# Fitting a minibinder to a type II secretion system protein

The binder covers a largely hydrophobic helical stretch of its target and the edge of an adjoining β-sheet. That target is a type II secretion system protein from a Candidatus Saccharibacteria bacterium.

Target sequence: MRTKFLKFRQAGDTIVEVMASITVLGLAMGAAYGLSNRSFNTAVHTHDRIEALSLAAGQIEFLKDRGLKNTIGTLPSGQFCFNDSNGSTMGVSSCQAYRGSIYNIVISYSANVFTVRTTWIAGGSGDQKQLTLFYKPPS

Starting binder, 94 residues: SNGYLMVVTITLEKKGDELEITIEVELANGEELKLEMEFDIDNIDEMTKEDMKELAHENFDLLKKLLPGFEFDIEDDENDDEDLVIVTAKIRLK

Here is the predicted structure of the unmutated complex.
């Protein structure tokens, strides 16, 4: 038996980091489940929405990293996304092709708020769906 | 400012055939995260303000189970809009 780990220094920040992620994910899942449980039609079972949320949250983590390193000023001035493998920025033409997935993720920045917009085509209906996260870094 | 670790707001708004659900989290360090979701609901006319209030409160009840050891101070926003519900939880260590 061996424990191979990247050692994380996560003292007091671990609880806050986990709380934010769990809160958004849990409430998103709970809302979808609650609608279905009350027989409200078509809002339901959005595995795609949870996956989209997870991917968008991953993009937010790259933004947090740039904030910690004081390198937000190096981000593109227009729309962009992060390469999930290494955290480098990519132009919007690459934002879907990187993953080979149904999700397209685009980040923009205005008025100290990052907007992370995730879009995809719903498997059953063919309609385009959208989920938007807004992130304001600490001042 | 009184020791809250985070403030969470759930907003439900009926807009035609859509229900918009917004979840906003404000952390003590000034970070904010807001999620906007839209759900197309065929029978939305059957959804009452009370249904929406119950949805929000049920979600906070679930969150309490995910965050044991935390205290939740939950308040409904008093408003006359039958298409709008806002519920806020202020969360701190017990």
């Amino acid at each position: 038996m061996r424990t191979k780990f990247l050692k994380f220094r996560q003292a007091g920040d671990t609880i806050v980091e986990v709380m934010a992620s769990i809160t958004v994910l849990g409430l998103a899942m709970g809302a979808a489940y609650g609608l279905s449980n009350r027989s409200f039609n078509t809002a339901v079972h959005t595995h795609d929405r949870i996956e989209a949320l997870s991917l968008a949250a991953g993009q937010i983590e790259f933004l947090k990293d740039r904030g910690l390193k004081n390198t937000i000023g190096t981000l593109p001035s227009g729309q962009f996304c992060f390469n999930d493998s290494n955290g480098s920025t990519m132009g919007v033409s690459s934002c879907q092709a990187y993953r080979g997935s149904i999700y397209n993720i685009v980040i923009s920045y205005s008025a100290n708020v990052f907007t992370v917009r995730t879009t995809w085509i719903a498997g059953g209906s063919g309609d385009q769906k959208q989920l938007t996260l807004f992130y304001k870094p600490p001042s | 400012s009184n020791g809250y670790l985070m403030v969470v707001t759930i907003t439900l708004e009926k807009k035609g055939d859509e229900l918009e659900i917004t979840i906003e989290v404000e952390l003590a360090n000034g970070e904010e995260l807001k999620l906007e979701m839209e759900f197309d609901i065929d029978n939305i006319d059957e959804m009452t303000k009370e249904d929406m209030k119950e949805l929000a409160h049920e979600n906070f009840d679930l969150l309490k189970k995910l965050l044991p050891g935390f205290e939740f101070d939950i308040e409904d926003d008093e408003n006359d809009d039958e298409d709008l519900v806002i519920v806020t939880a202020k969360i701190r260590l017990k």

Nothing here is measured; every structure and every effect on binding is a prediction.

The binder's third strand pairs with target T132, F134 and K136, while its sheet and helix flank the target helix running through M19, L27 and L35. Each mutant carries substitutions in the binder and is made from the incumbent, the best design so far.

## The strand edge and nearby loops

Q: Does E31D+E32S+L55F+L66S loosen the binder's predicted hold?

A: Yes, greatly. No reliable bound arrangement emerges, so only the old contacts offer clues. Binder E31 hydrogen-bonds to target Y135, and binder E32 forms a salt bridge with target K136. Shorter side chains might not reach, but the helix changes at 55 and 66 could also matter.

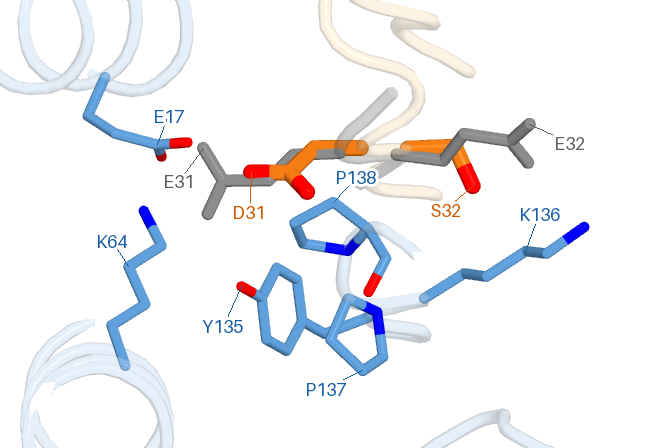
E31D+E32S near target Y135 and K136, with old side chains gray, new ones orange and target residues blue. Each close-up shows one of several predicted models, with close polar atoms joined by dashes; the description keeps to bonds found in a majority of the models.

Q: Is K34G+E36Y+N43Y+M47I a predicted gain or loss?

A: Seemingly neither. Binder G34 gives up packing on target F134, while binder Y36 spreads over target Q130, T132 and F134. Both keep their backbone hydrogen bonds. Binder Y43 loses its grip on the target's loop, and binder I47 still meets target F40. Gains and losses may cancel.

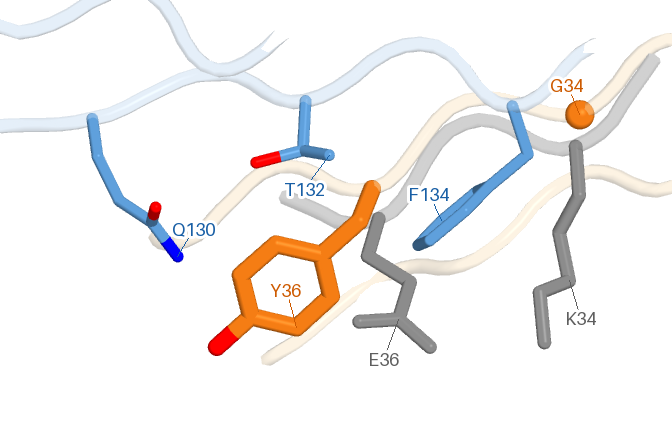
E36Y+K34G beside target Q130, T132 and F134.

Q: How does I23A+D42S stack up against the incumbent?

A: Roughly level in the prediction. Even as alanine, binder position 23 reaches target L27, and binder S42 bonds to target N41 through the backbone. With both contacts preserved in some form, the original side chains appear replaceable.

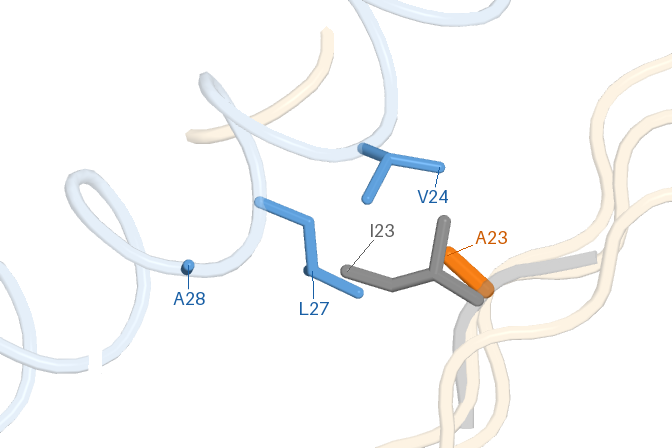
I23A facing target V24, L27 and A28.

Q: Does I41L+M47F+E58W+N59Y sacrifice binding strength?

A: Yes, predicted strength falls. Binder W58 trades a salt bridge with target R38 for packing on target G30 and A31, and binder Y59 loses a hydrogen bond to that alanine's backbone. Binder L41 and F47 both leave target F40. The new rings may be too bulky together.

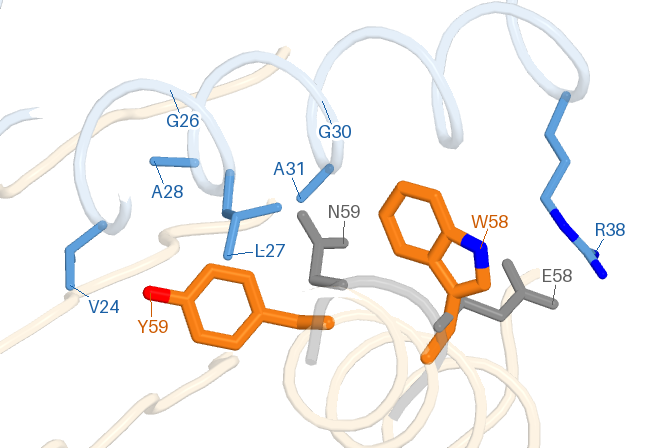
N59Y+E58W near target L27, G30, A31 and R38.

## The paired strand and the target helix

Q: With E32I+L62F introduced, is binding predicted to drop?

A: No, it is predicted to rise, and this mutant becomes the incumbent. Binder I32 loses the salt bridge to target K136 but keeps the packing and backbone pairing. Binder L62 only grazed target G30, whereas F62 rests on target G26. Glycine leaves a flat patch on a helix that a ring can cover, and isoleucine suits a strand, so either could contribute.

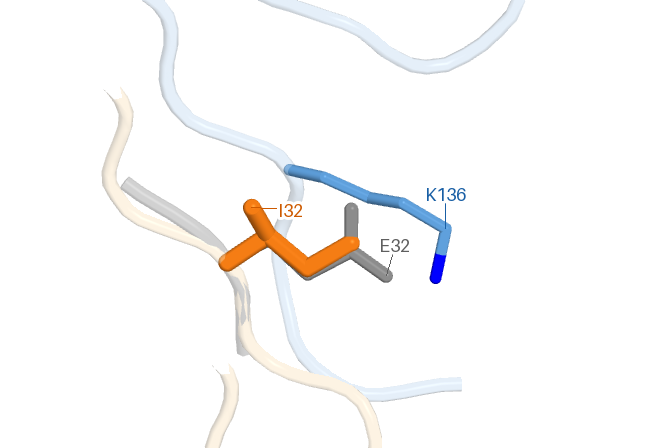
E32I beside target K136.

Q: Does L27I+F39V+D51N+E58Q weaken the modelled hold?

A: No, it is essentially unaffected. Binder I27 keeps leucine's contacts, while binder V39 retains target T42 but loses target A32, L35 and R49. Two salt bridges to target R38 disappear, though binder Q58 still hydrogen-bonds to it. Those exposed charge pairs seem to add little.

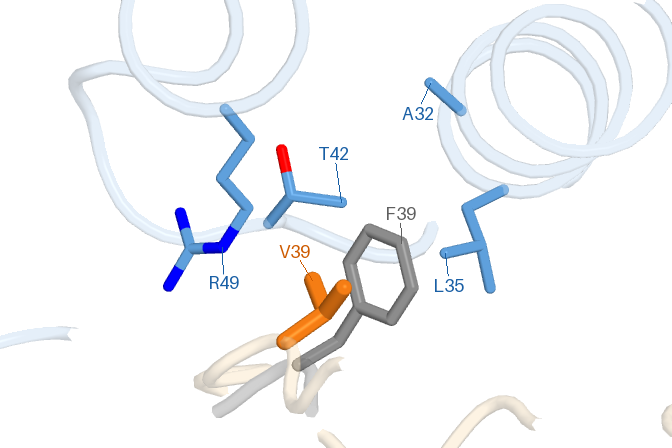
F39V among target A32, L35, T42 and R49.

Q: Do the predictions make L35M+E36I a gain or a loss?

A: A large loss. Binder M35 fills leucine's pocket among target V24, L53, L131 and L133, and also touches target A28. Binder I36 keeps its strand pairing. These contacts do not explain the drop; perhaps flexible methionine fits the pocket less snugly.

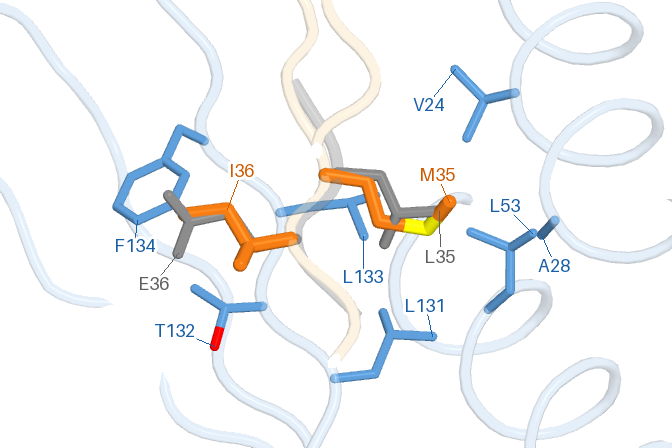
L35M+E36I near target V24, L53 and L131 through F134.

Q: Where does L5Y+E36D+L55G+F70A stand against the incumbent?

A: Behind it, as computed. Binder G55 abandons target G34, L35 and R38, binder A70 abandons target M19, and binder D36 stops packing on target F134. Tyrosine at binder position 5 adds no lasting contact. Lost packing is a likely cause, and glycine may also destabilize the binder's helix.

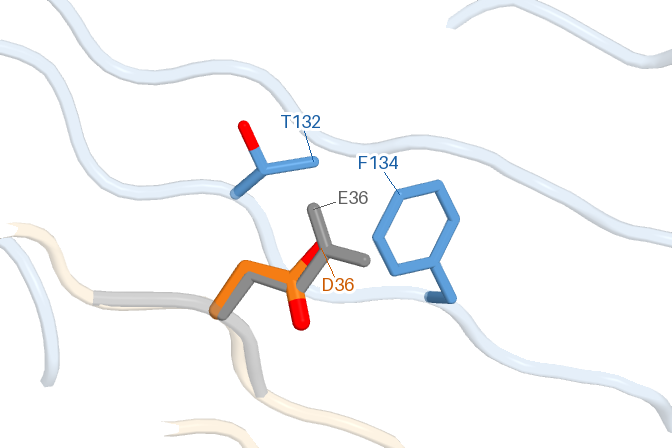
E36D beside target T132 and F134.

Q: Does L33M+E38Q+E46Y+E54R cost predicted strength?

A: Yes, it does. Binder M33 stays against target V24, I60 and L133 but exchanges target Y135 for S21. Binder R54 puts a positive charge beside target R38, where glutamate made a salt bridge. Positions 38 and 46 keep their contacts, so repulsion or altered pocket packing is the likelier cause.

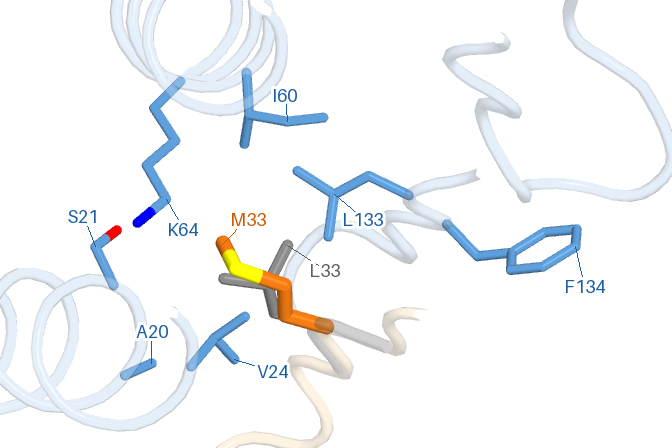
L33M among target S21, V24, I60 and L133.

Q: Suppose we make L19R+V25K+L35I+D40S. Is binding expected to drop?

A: Yes, steeply. The model cannot settle on a complex. Binder L19 lies on target L35, and binder V25 on target A20 and T23, so charges at these positions would probably be costly to bury. Reshaping the binder's pocket leucine and removing its salt bridge to target K129 could add to the damage.

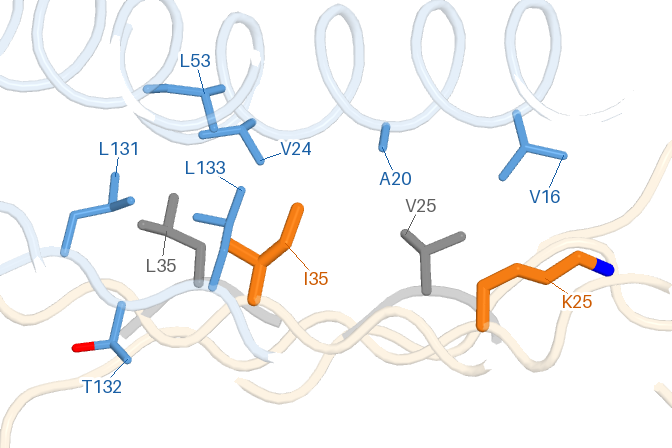
L35I+V25K near target A20, V24, L53 and L133.

## The binder helix and the central strand positions

Q: Does E36V+E38D+N59L+F62Y reduce the predicted hold?

A: No, it stays about the same. Binder V36 and D38 keep their backbone bonds, and binder Y62 covers target G26 as phenylalanine does. Binder L59 gives up a hydrogen bond to the backbone of target L27 and packs on target G30 and A31, apparently a fair exchange.

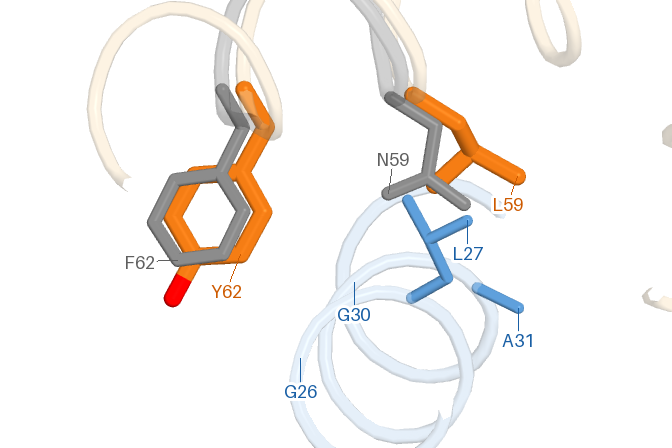
N59L+F62Y against target G26, L27, G30 and A31.

Q: Is L33F+D51N+L55R+L67I a computed gain or loss?

A: Seemingly a loss. The binder shifts on the target. Binder F33 leaves target V24 and L133 for I15 and M19, and binder R55 meets target A32 instead of leucine's partners. Binder N51 and I67 lose contact. An oversized ring in the pocket or a charge against the helix could drive the shift.

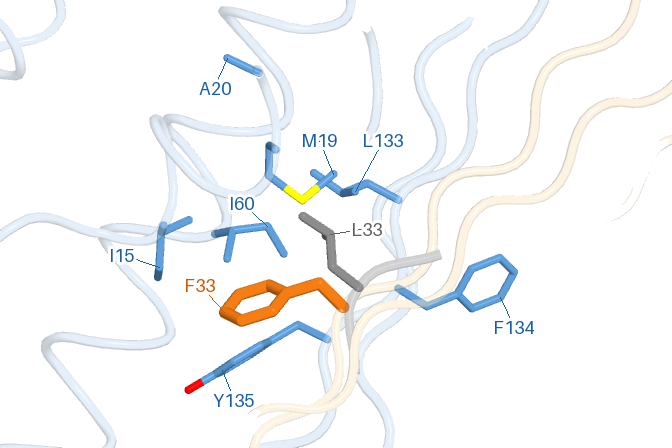
L33F near target I15, M19, I60 and Y135.

Q: How does K34D+F62L compare with the incumbent?

A: It is predicted to fall behind. Binder D34 still pairs with and packs on target F134, but leucine restored at binder position 62 no longer covers target G26. That fits a role for the ring, although aspartate is also a poor strand former.

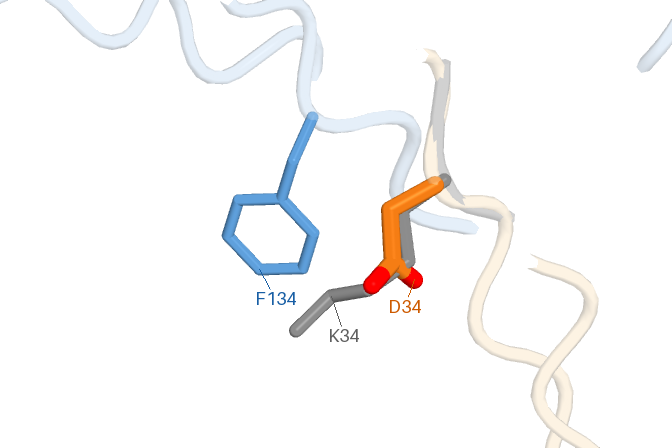
K34D beside target F134.

## The ends of the paired strand and the helix face

Q: Does G30W+I32H give up binding strength?

A: Yes, in the prediction. Binder G30 makes a backbone hydrogen bond to target K136, which tryptophan loses while only brushing the surface. Binder H32 keeps its strand pairing but stops packing on that lysine. Glycine may allow a backbone shape that tryptophan resists.

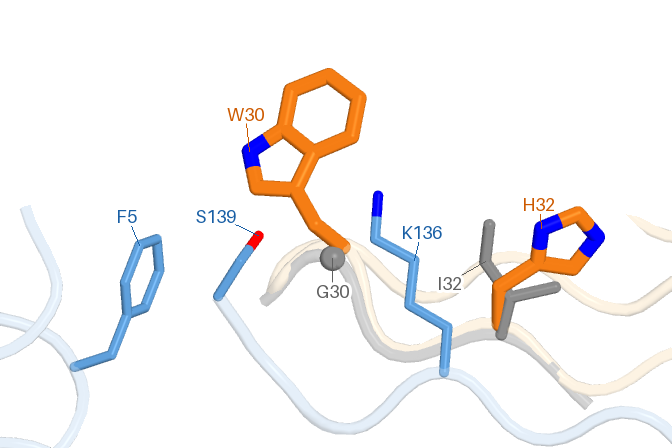
I32H+G30W near target K136 and S139.

Q: Given E31F+K34F+E36A+N43M, is binding predicted to fall?

A: Yes, sharply. No dependable placement is found. Phenylalanine cannot make binder E31's hydrogen bond to target Y135, and both binder side chains that pack on target F134 change, as does a loop contact with target F40. This is the second collapse involving position 31, which is suggestive without isolating it.

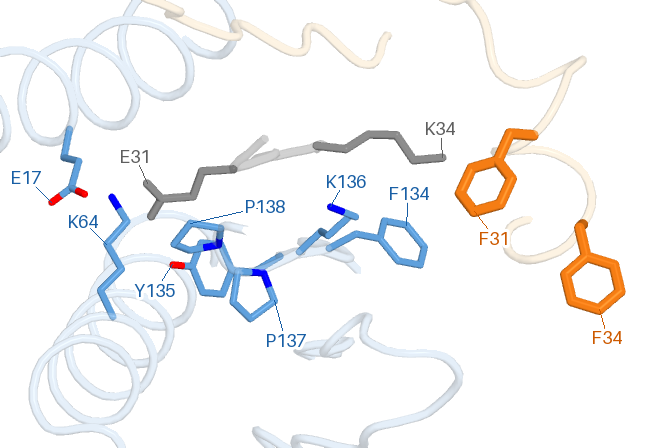
E31F+K34F, laid onto the earlier design's pose, near target F134, Y135 and P138.

Q: Does K34L+D40T loosen the computed hold?

A: Yes, the hold is reduced. Binder L34 keeps lysine's contacts with target F134. Binder T40 makes a backbone hydrogen bond to target T42 but loses the salt bridge to target K129, which makes that charge pair the more obvious suspect.

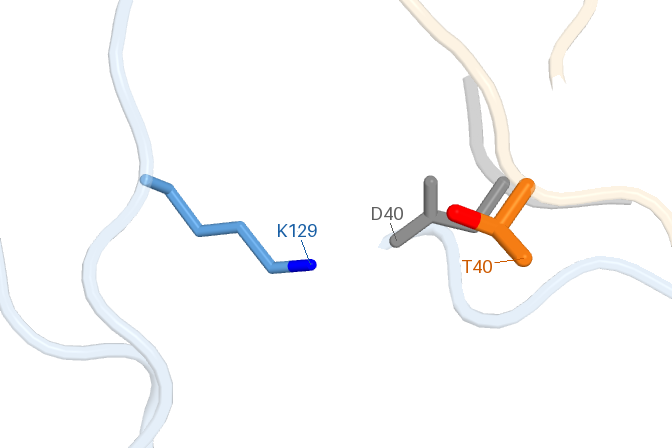
D40T near target K129.

Q: Would you call E46K+L55F+N59L+V85A a gain or a loss?

A: A predicted gain, and it becomes the incumbent. Binder F55 packs on target A31, G34 and L35, reaching the alanine where leucine reached target R38. Binder L59 covers target G30 and A31, while binder K46 and A85 make no lasting contact. The two helix residues plausibly form one hydrophobic patch. Yet L55F appeared in a collapse and N59L in a level mutant, so neither earns credit alone.

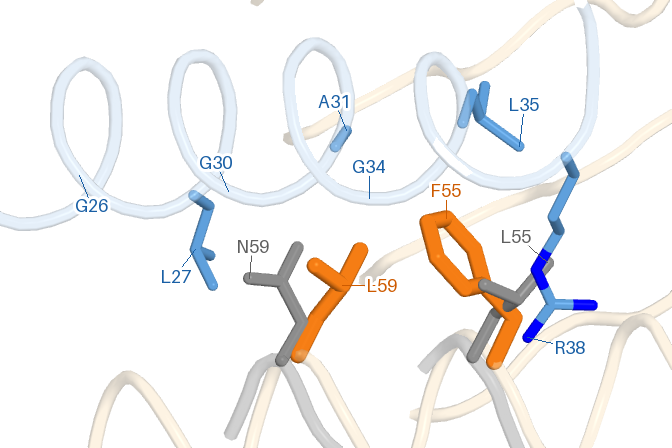
L55F+N59L against target G30, A31, G34 and L35.

Q: How does G3D+I32T stack up against the incumbent?

A: Roughly level, by prediction. Binder position 3 stays clear of the target. Binder T32 keeps its backbone pairing with target K136, although its packing there and binder G30's hydrogen bond are lost. The pairing seems to matter more than these extras.

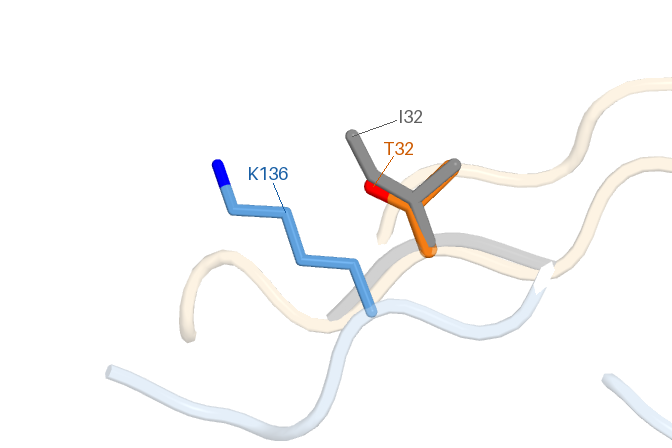
I32T beside target K136.

## What this target wants

The best design carries E32I+L62F and E46K+L55F+N59L+V85A, and is predicted to bind far better than the start, with a confidently modelled interface.

Final binder: SNGYLMVVTITLEKKGDELEITIEVELANGEILKLEMEFDIDNIDKMTKEDMKEFAHELFDFLKKLLPGFEFDIEDDENDDEDLAIVTAKIRLK

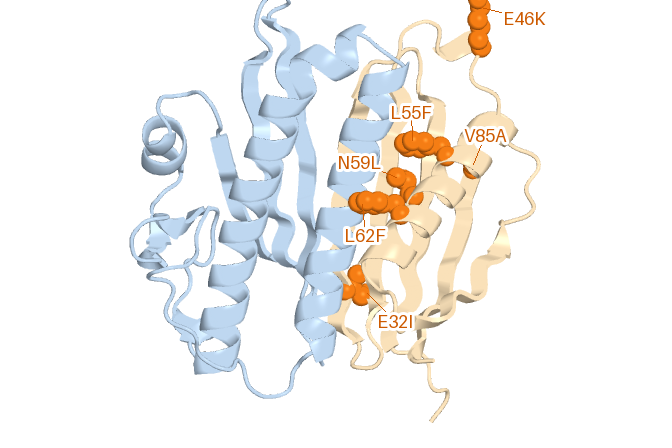
The final complex, with the target pale blue, the binder pale orange and side chains that differ from the start as orange spheres.

Because substitutions always come in groups, these preferences are inferences. The predictions favor backbone pairing of binder positions 32, 34 and 36 with target K136, F134 and T132, with some freedom in their side chains. Between them, binder 33 and 35 reach into the hydrophobic pocket around target V24, L53, I60 and L133. Leucine suits both, and every mutant replacing either fares worse. Binder G30, E31 and D40 also look worth keeping, the last two for their bonds to target Y135 and K129.

Along the target helix, the predictions favor hydrophobic cover for the small residues G26, G30, A31 and G34: an aromatic ring at binder 62, and phenylalanine at 55 together with leucine at 59. Binder 19, 25, 67 and 70 are best left hydrophobic. Salt bridges to target R38 and K136 appear expendable.

The predictions argue against burying charges on the target helix, placing a positive charge beside target R38, stripping away packing side chains, and crowding the pocket or the start of the paired strand with large rings.